# A Nanobody Against a PRC-Barrel Protein

A binding site that mixes oily side chains, exposed backbone and charges poses a double problem: a partner must cover the nonpolar surface while compensating the polar groups for the water they lose. The target here, a PRC-barrel domain-containing protein from Sphingomonadaceae, presented such a site to a nanobody.

Target sequence: MTDIVSEYRHDLIASDRVEGTVVYNRQGDKLGKISHFMVDKRSGQVRYALLSFGGFLGMGHVHYPLPWSMLAYDTDKGGYVIELAREVLEQAPHYLDEDRPAFDDAYGRNVYQYYGLIYPW

Starting nanobody: QLQLVETGGGLVKPGGSLRLSCVVSGFSISISEMAWVRQAPGKELEWVSSIISVPLLTYYEDSVKGRFTISTDNAKNTLYLQMSSLKPEDTAVYYCARYDVVEEEIDYWGQGTQVTVSS

Modelled complex:
């Protein structure tokens, strides 16, 4: 047991325990990992968790910014579960390593609107 | 259980074409990163091509760009490698493989199919 922060405050998690955590679909397939999350400097709230995959031999990674509220931790899998159909991911905002967006408010509104969520920043 | 089965190899003359198939069972290729890897006689394994189906992204080793095309038929859960303008240096056993994005390694291999390019 190495999660000493979780033992003291179950409503908190250390950022390095989120990063590298596996993300699964409902069927139990591995979709990728959380590479990092993007925190709003003013409020301290997480705007995005980045679901990332790819990167095999000479390939860059694909990144899907996800609103934090879409992630549900599953203790049995030891990772996050996303309820996203393949058709949703096909059209979802994403980027490659070489095409990193500015993450401005226009981009954020587009991401949140795609998932049917209010962009509160 | 997970299974990857390659077919379509054979003997072909230089300049010829072959289409390799890999029928997959036990997981969906539509949410996986799949690859073709080859091993020529006496040589180390060499990555050839990779595909991610969502979003659709394809990658090729430099020596095969413009000659080989990787694709999938998600309804048949089948991975393809269309090889054209084949050269003697393409002679190898070709393997279908799945990349594990968590462990960052190939976790499943097929049995391989032999491609021989010779006069």
């Amino acid at each position: 047991m190495t999660d000493i922060v979780s033992e003291y405050r179950h409503d908190l998690i250390a950022s390095d325990r989120v990063e590298g955590t596996v993300v699964y679909n409902r069927q139990g397939d591995k979709l990728g990992k959380i590479s990092h999350f993007m925190v709003d400097k003013r409020s301290g709230q997480v705007r995005y968790a980045l679901l990332s995959f790819g990167g095999f031999l000479g390939m860059g990674h694909v990144h899907y910014p996800l609103p934090w509220s879409m992630l549900a931790y599953d203790t049995d899998k030891g990772g996050y579960v996303i309820e996203l159909a393949r058709e949703v991911l096909e059209q979802a905002p994403h980027y490659l390593d070489e095409d990193r967006p500015a993450f401005d408010d226009a981009y954020g509104r587009n991401v949140y609107q795609y998932y049917g969520l209010i962009y509160p920043w | 259980q997970l299974q990857l089965v390659e077919t379509g190899g054979g003997l072909v003359k230089p300049g010829g074409s072959l289409r390799l198939s890999c029928v997959v069972s036990g997981f969906s290729i539509s949410i996986s990163e799949m690859a073709w890897v080859r091993q020529a006689p006496g040589k180390e394994l060499e990555w050839v091509s990779s595909i991610i189906s969502v979003p659709l992204l394809t990658y090729y080793e430099d020596s095969v760009k413009g000659r080989f095309t990787i694709s999938t038929d998600n309804a048949k859960n089948t991975l393809y490698l269309q090889m054209s303008s084949l050269k003697p240096e393409d002679t190898a056993v070709y393997y279908c493989a799945r990349y594990d994005v968590v462990e960052e390694e190939i976790d499943y291999w097929g049995q391989g199919t032999q491609v021989t390019v010779s006069s």

All structures and binding outcomes were computed predictions; none was measured. Each design was made from, and compared with, the best so far, called the reference. Numbering runs sequentially along each chain, without an antibody scheme, and residues belong to the nanobody unless marked as the target's.

## Y59T/I106V

Y59T/I106V left predicted binding about the same. In CDR2, T59 kept the tyrosine's contact with target M59 and added target G58, while in CDR3, V106 still lay against target F56. The smaller side chains apparently sufficed, but the starting nanobody remained the reference.

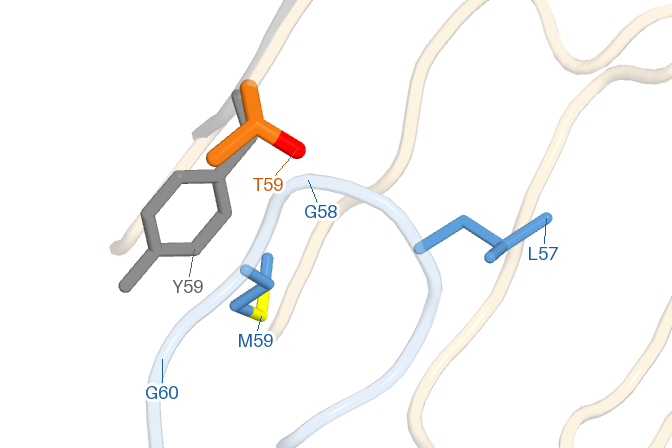
Y59T beside target G58 and M59, with the old side chain gray, the new one orange and target residues blue. Here and below, any dashes link polar atoms that lie close in one sampled model; the discussion ignores those that don't recur across predictions.

## Y99S/V101A

The CDR3 pair Y99S/V101A was predicted to bind more tightly and became the reference. Position 99 stayed on target F56, while position 101 exchanged target F53 for target K30. Nearby, E104 gained contact with target G55 and a hydrogen bond to target H61, suggesting that less bulk let the loop settle differently.

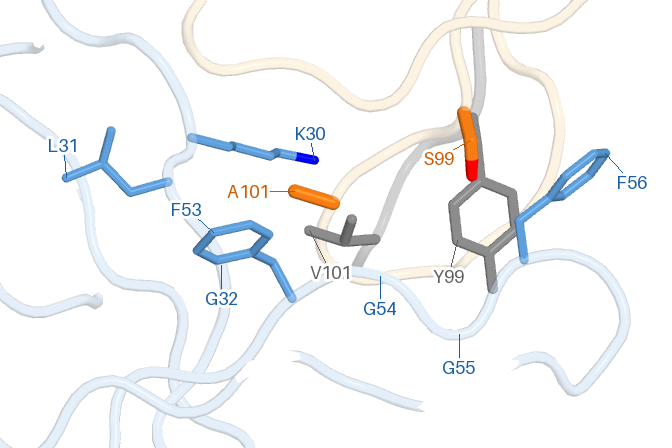
Y99S and V101A with target K30, F53 and F56.

## I31T/V54Y

With I31T/V54Y, the nanobody was predicted to bind more weakly. In CDR1, T31 left target D29 and L31 for target R86, which S30 no longer touched. In CDR2, Y54 made a backbone hydrogen bond with target Y64 but lost the valine's packing against target R86 and L89. The new bond probably did not repay the lost nonpolar contact.

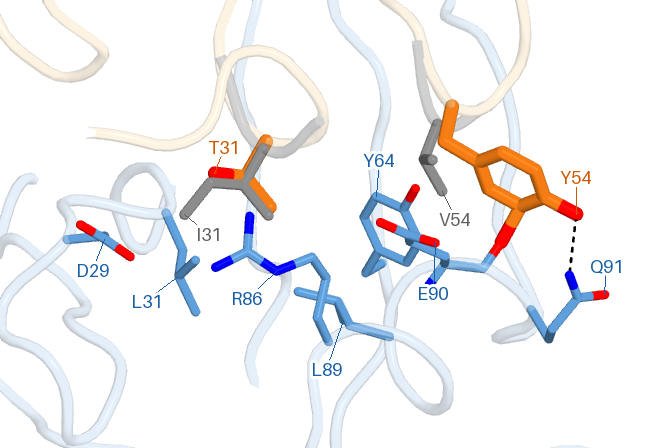
I31T and V54Y among target L31, Y64, R86 and E90.

## P55F/D100W

P55F/D100W was predicted to bind far more weakly. In the reference, P55 of CDR2 rested against target V62, Y64 and H94, and D100 of CDR3 formed a salt bridge with target K30. The variant could not be placed reliably, so crowding and loss of the charge pair were only plausible explanations.

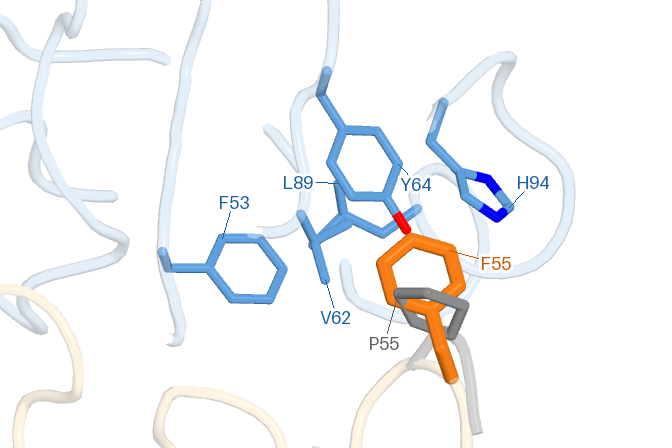
P55F laid onto the reference pose, near target V62, Y64 and H94.

## S30L/I31E

The CDR1 mutations S30L/I31E weakened predicted binding. L30 still touched target R86 but could not make the serine's hydrogen bond. E31 replaced nonpolar packing with a negative charge close to target D29, a likely repulsion. The salt bridge from E104 to target K33 also disappeared.

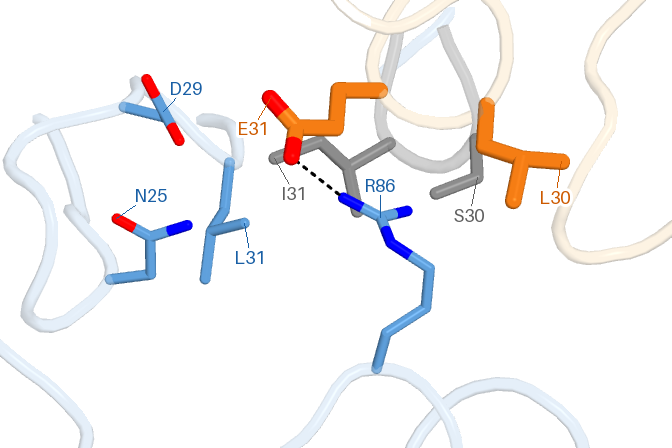
S30L and I31E beside target D29, L31 and R86.

## V54H/I106T

A design carrying V54H/I106T was predicted to bind much more weakly. V54 had touched target R86, L89 and E90, and I106 had met target F56. Added polarity may have suited these contacts poorly, but no dependable model of the complex emerged to show it.

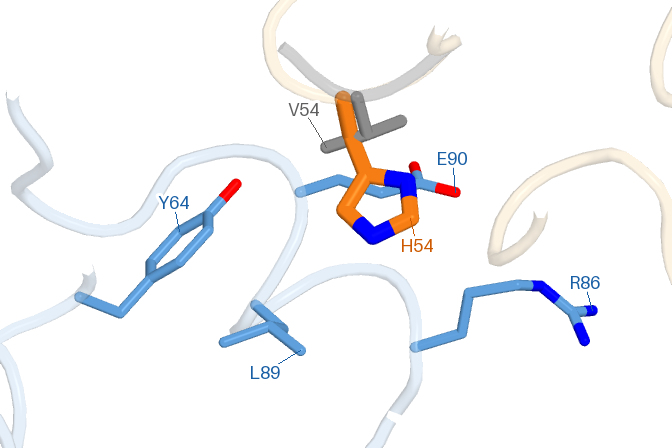
V54H with target Y64, R86, L89 and E90.

## Y59W/I106Y

For Y59W/I106Y, predicted binding fell sharply. The larger rings kept their respective partners, target M59 and F56, yet framework W47 lost target F56, and E104 lost target K33 and G55. The extra bulk seemed to disturb neighbouring contacts.

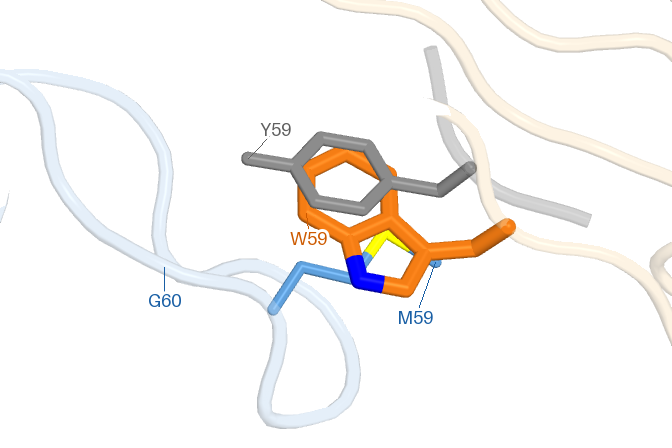
Y59W beside target M59 and G60.

## I52L/V54I

I52L/V54I, both in CDR2, was predicted to bind about as tightly as the reference and was not carried forward. Position 52 still met target F53, and position 54 still met target R86, L89 and E90, consistent with an exchange of similar aliphatic groups.

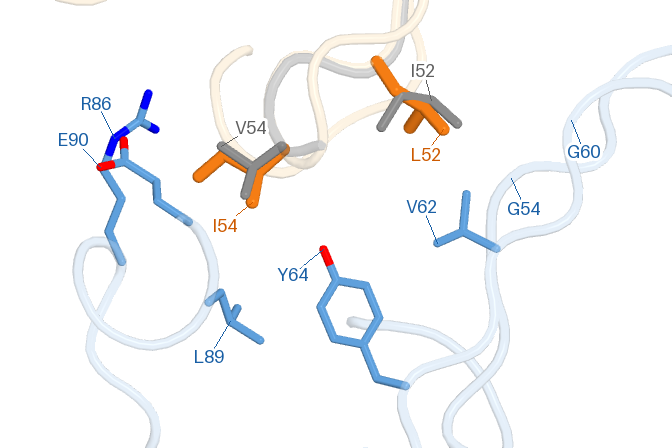
I52L and V54I near target V62, Y64, L89 and E90.

## I31W/S99I

I31W/S99I was predicted to bind more tightly, and both mutations entered the reference. W31 retained target D29 and L31 and also reached target A85, R86 and L89, while I99 kept contact with target F56. The broad indole offered a plausible source of extra buried surface, although its effect was not separated from that of I99.

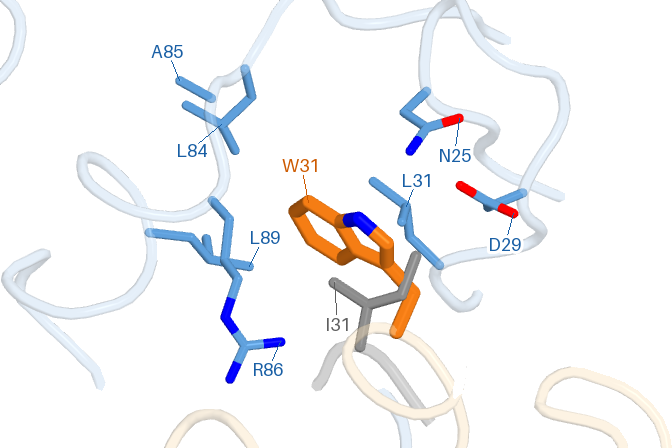
I31W among target D29, L31, A85, R86 and L89.

## V54I/P55S

Predicted binding was essentially unchanged by V54I/P55S, and the reference stood. I54 kept only target E90, and S55 merely grazed the patch that proline had covered. Gains in CDR1 may have compensated: S30 hydrogen-bonded to target E90, and W31, leaving target R86, reached target L51 and bonded to the backbone of target L31.

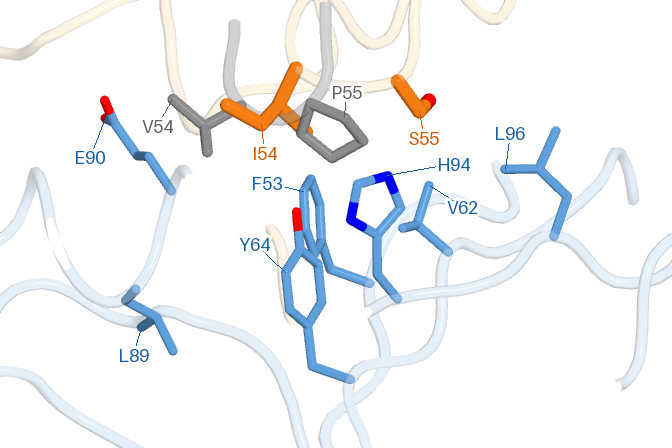
V54I and P55S with target V62, Y64, E90 and H94.

## E33R/A101I

The E33R/A101I design was predicted to bind far more weakly. Both positions had made only glancing contact. Now R33 in CDR1 hydrogen-bonded to the backbone of target G54, and I101 pressed against target K30 and F53. However, E104 lost its salt bridge to target K33. A positive charge facing a lysine-bearing surface, or renewed bulk at 101, may have outweighed the added contacts.

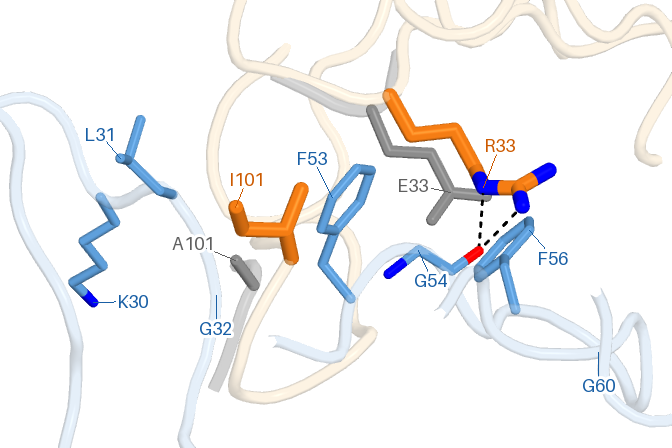
E33R and A101I near target K30, F53, G54 and F56.

## S30G/Y59H/I99V

Together, S30G/Y59H/I99V gave weaker predicted binding. Glycine removed the hydrogen bond to target R86, whereas H59 and V99 kept target M59 and F56, respectively. The missing bond was the most visible loss, though any of the mutations could have contributed.

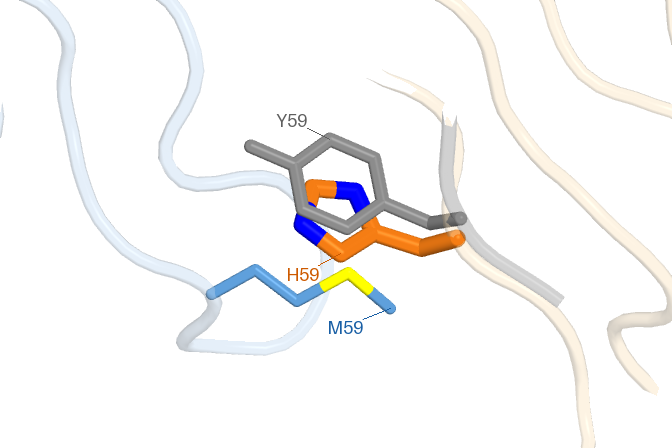
Y59H beside target M59.

## W31I/I99Y

W31I/I99Y made no appreciable difference to predicted binding and was not kept. I31 retreated to target D29 and L31, Y99 touched target G55 as well as F56, and E104 lost target H61. New contacts from E33 and A35 to target F56 perhaps restored the balance. This design differed from the start only by V101A yet matched an improved reference, implying that the alanine was useful in itself.

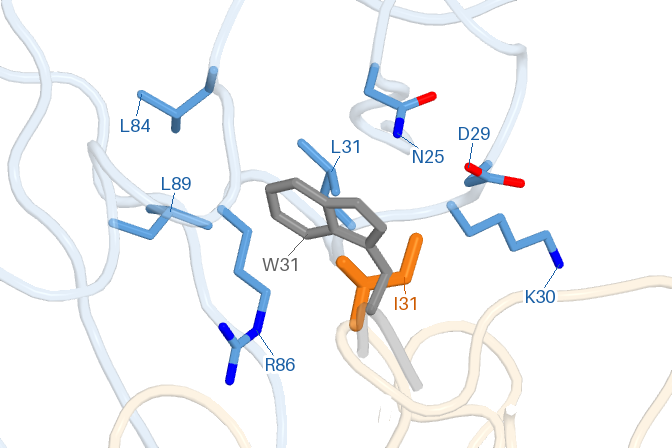
W31I among target D29, L31, R86 and L89.

## W31P/I52G

Much weaker binding was predicted for W31P/I52G. Proline lacked the indole's reach to target A85, R86 and L89, and glycine gave up target F53. L57 also lost target L96, and E104 its salt bridge. Removing so much side chain probably left CDR1 and CDR2 poorly supported.

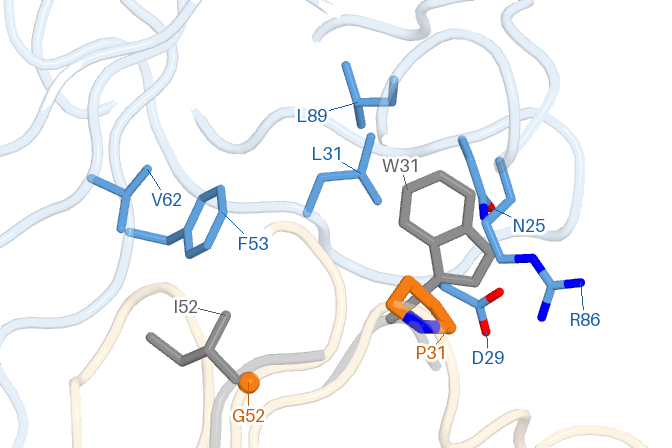
W31P and I52G with target L31, F53, R86 and L89.

## S30N/P55A/I99V

S30N/P55A/I99V was predicted to bind more tightly and replaced the reference. N30 hydrogen-bonded to target E90 instead of R86, A55 kept only target V62, and V99 stayed on target F56. W31 left target R86, gained target L51 and F53, and bonded to the backbone of target L31. A similar shift had accompanied V54I/P55S, so removing the proline may have let the indole reposition, although that shift had brought no net gain there.

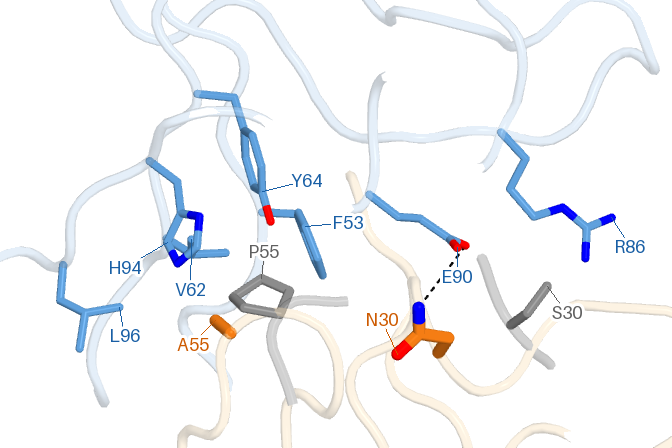
S30N and P55A near target V62, R86 and E90.

## L57Y/E104H

With L57Y/E104H, the design was predicted to bind more weakly. Y57 in CDR2 kept target L96 and added target G60 and a hydrogen bond to target E98. H104 bonded to the backbone of target G54 but surrendered the glutamate's links to target K33 and H61. The carboxylate was probably worth more than these replacements.

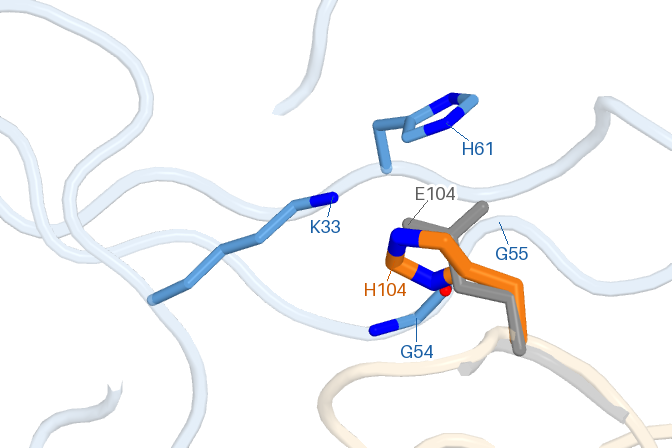
E104H with target K33, G54, G55 and H61.

## W31L/V54L

W31L/V54L lowered predicted affinity. The leucine at 31 only brushed the target and had no ring NH to donate the tryptophan's hydrogen bond. L54 added target Y64 and L89, apparently too little compensation, while E33 lost its bond to the backbone of target F56.

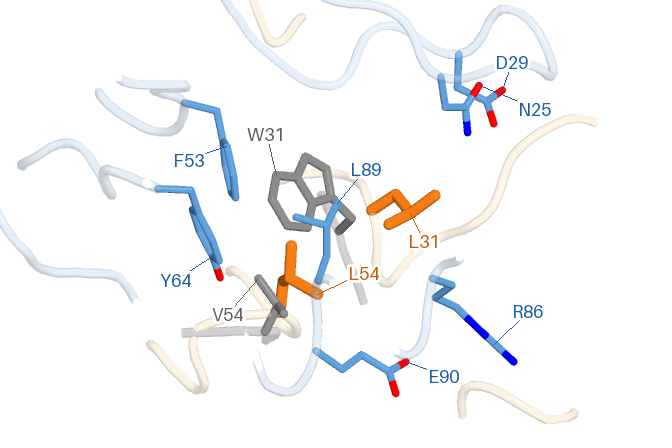
W31L and V54L among target F53, Y64, L89 and E90.

## S30N/I31W/P55A/Y99V/V101A

The best design overall carried S30N/I31W/P55A/Y99V/V101A relative to the start. It was predicted to bind far more tightly than the starting nanobody, with a confidently modelled interface.

Final sequence: QLQLVETGGGLVKPGGSLRLSCVVSGFSINWSEMAWVRQAPGKELEWVSSIISVALLTYYEDSVKGRFTISTDNAKNTLYLQMSSLKPEDTAVYYCARVDAVEEEIDYWGQGTQVTVSS

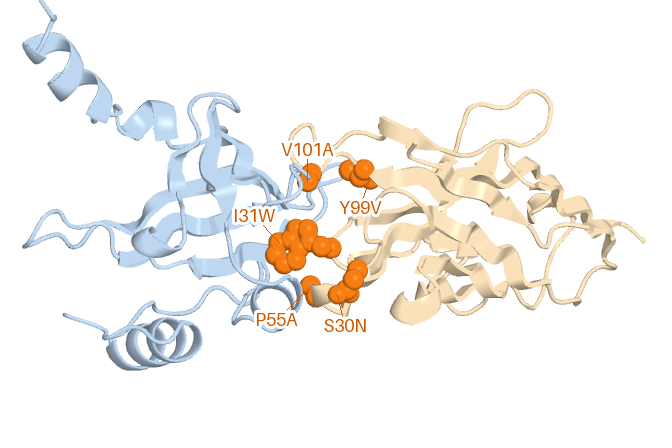
The final complex, with the target pale blue, the nanobody pale orange and side chains that differ from the start as orange spheres.

## What this target wanted from a binder

The predictions favored nonpolar packing around target F53 and F56. W31, I52 and V54 met the first ring, with the indole also bonding to target backbone, while W47, V99 and I106 surrounded the second. Position 99 accepted varied side chains, whereas 54 fared best as valine or isoleucine. Alanine suited 101 and, alongside N30 and V99, position 55.

Around this core, the models favored a hydrogen-bonding side chain at 30 and acids at 100 and 104, facing target K30 and K33. Every design seen to lose the latter salt bridge was predicted to bind more weakly. Since mutations came in groups, the warnings were less specific, but the predictions argued against an acid at 31, arginine at 33, glycine at 52, aromatic rings at 54 or 55, and enlarging 59 and 106 together.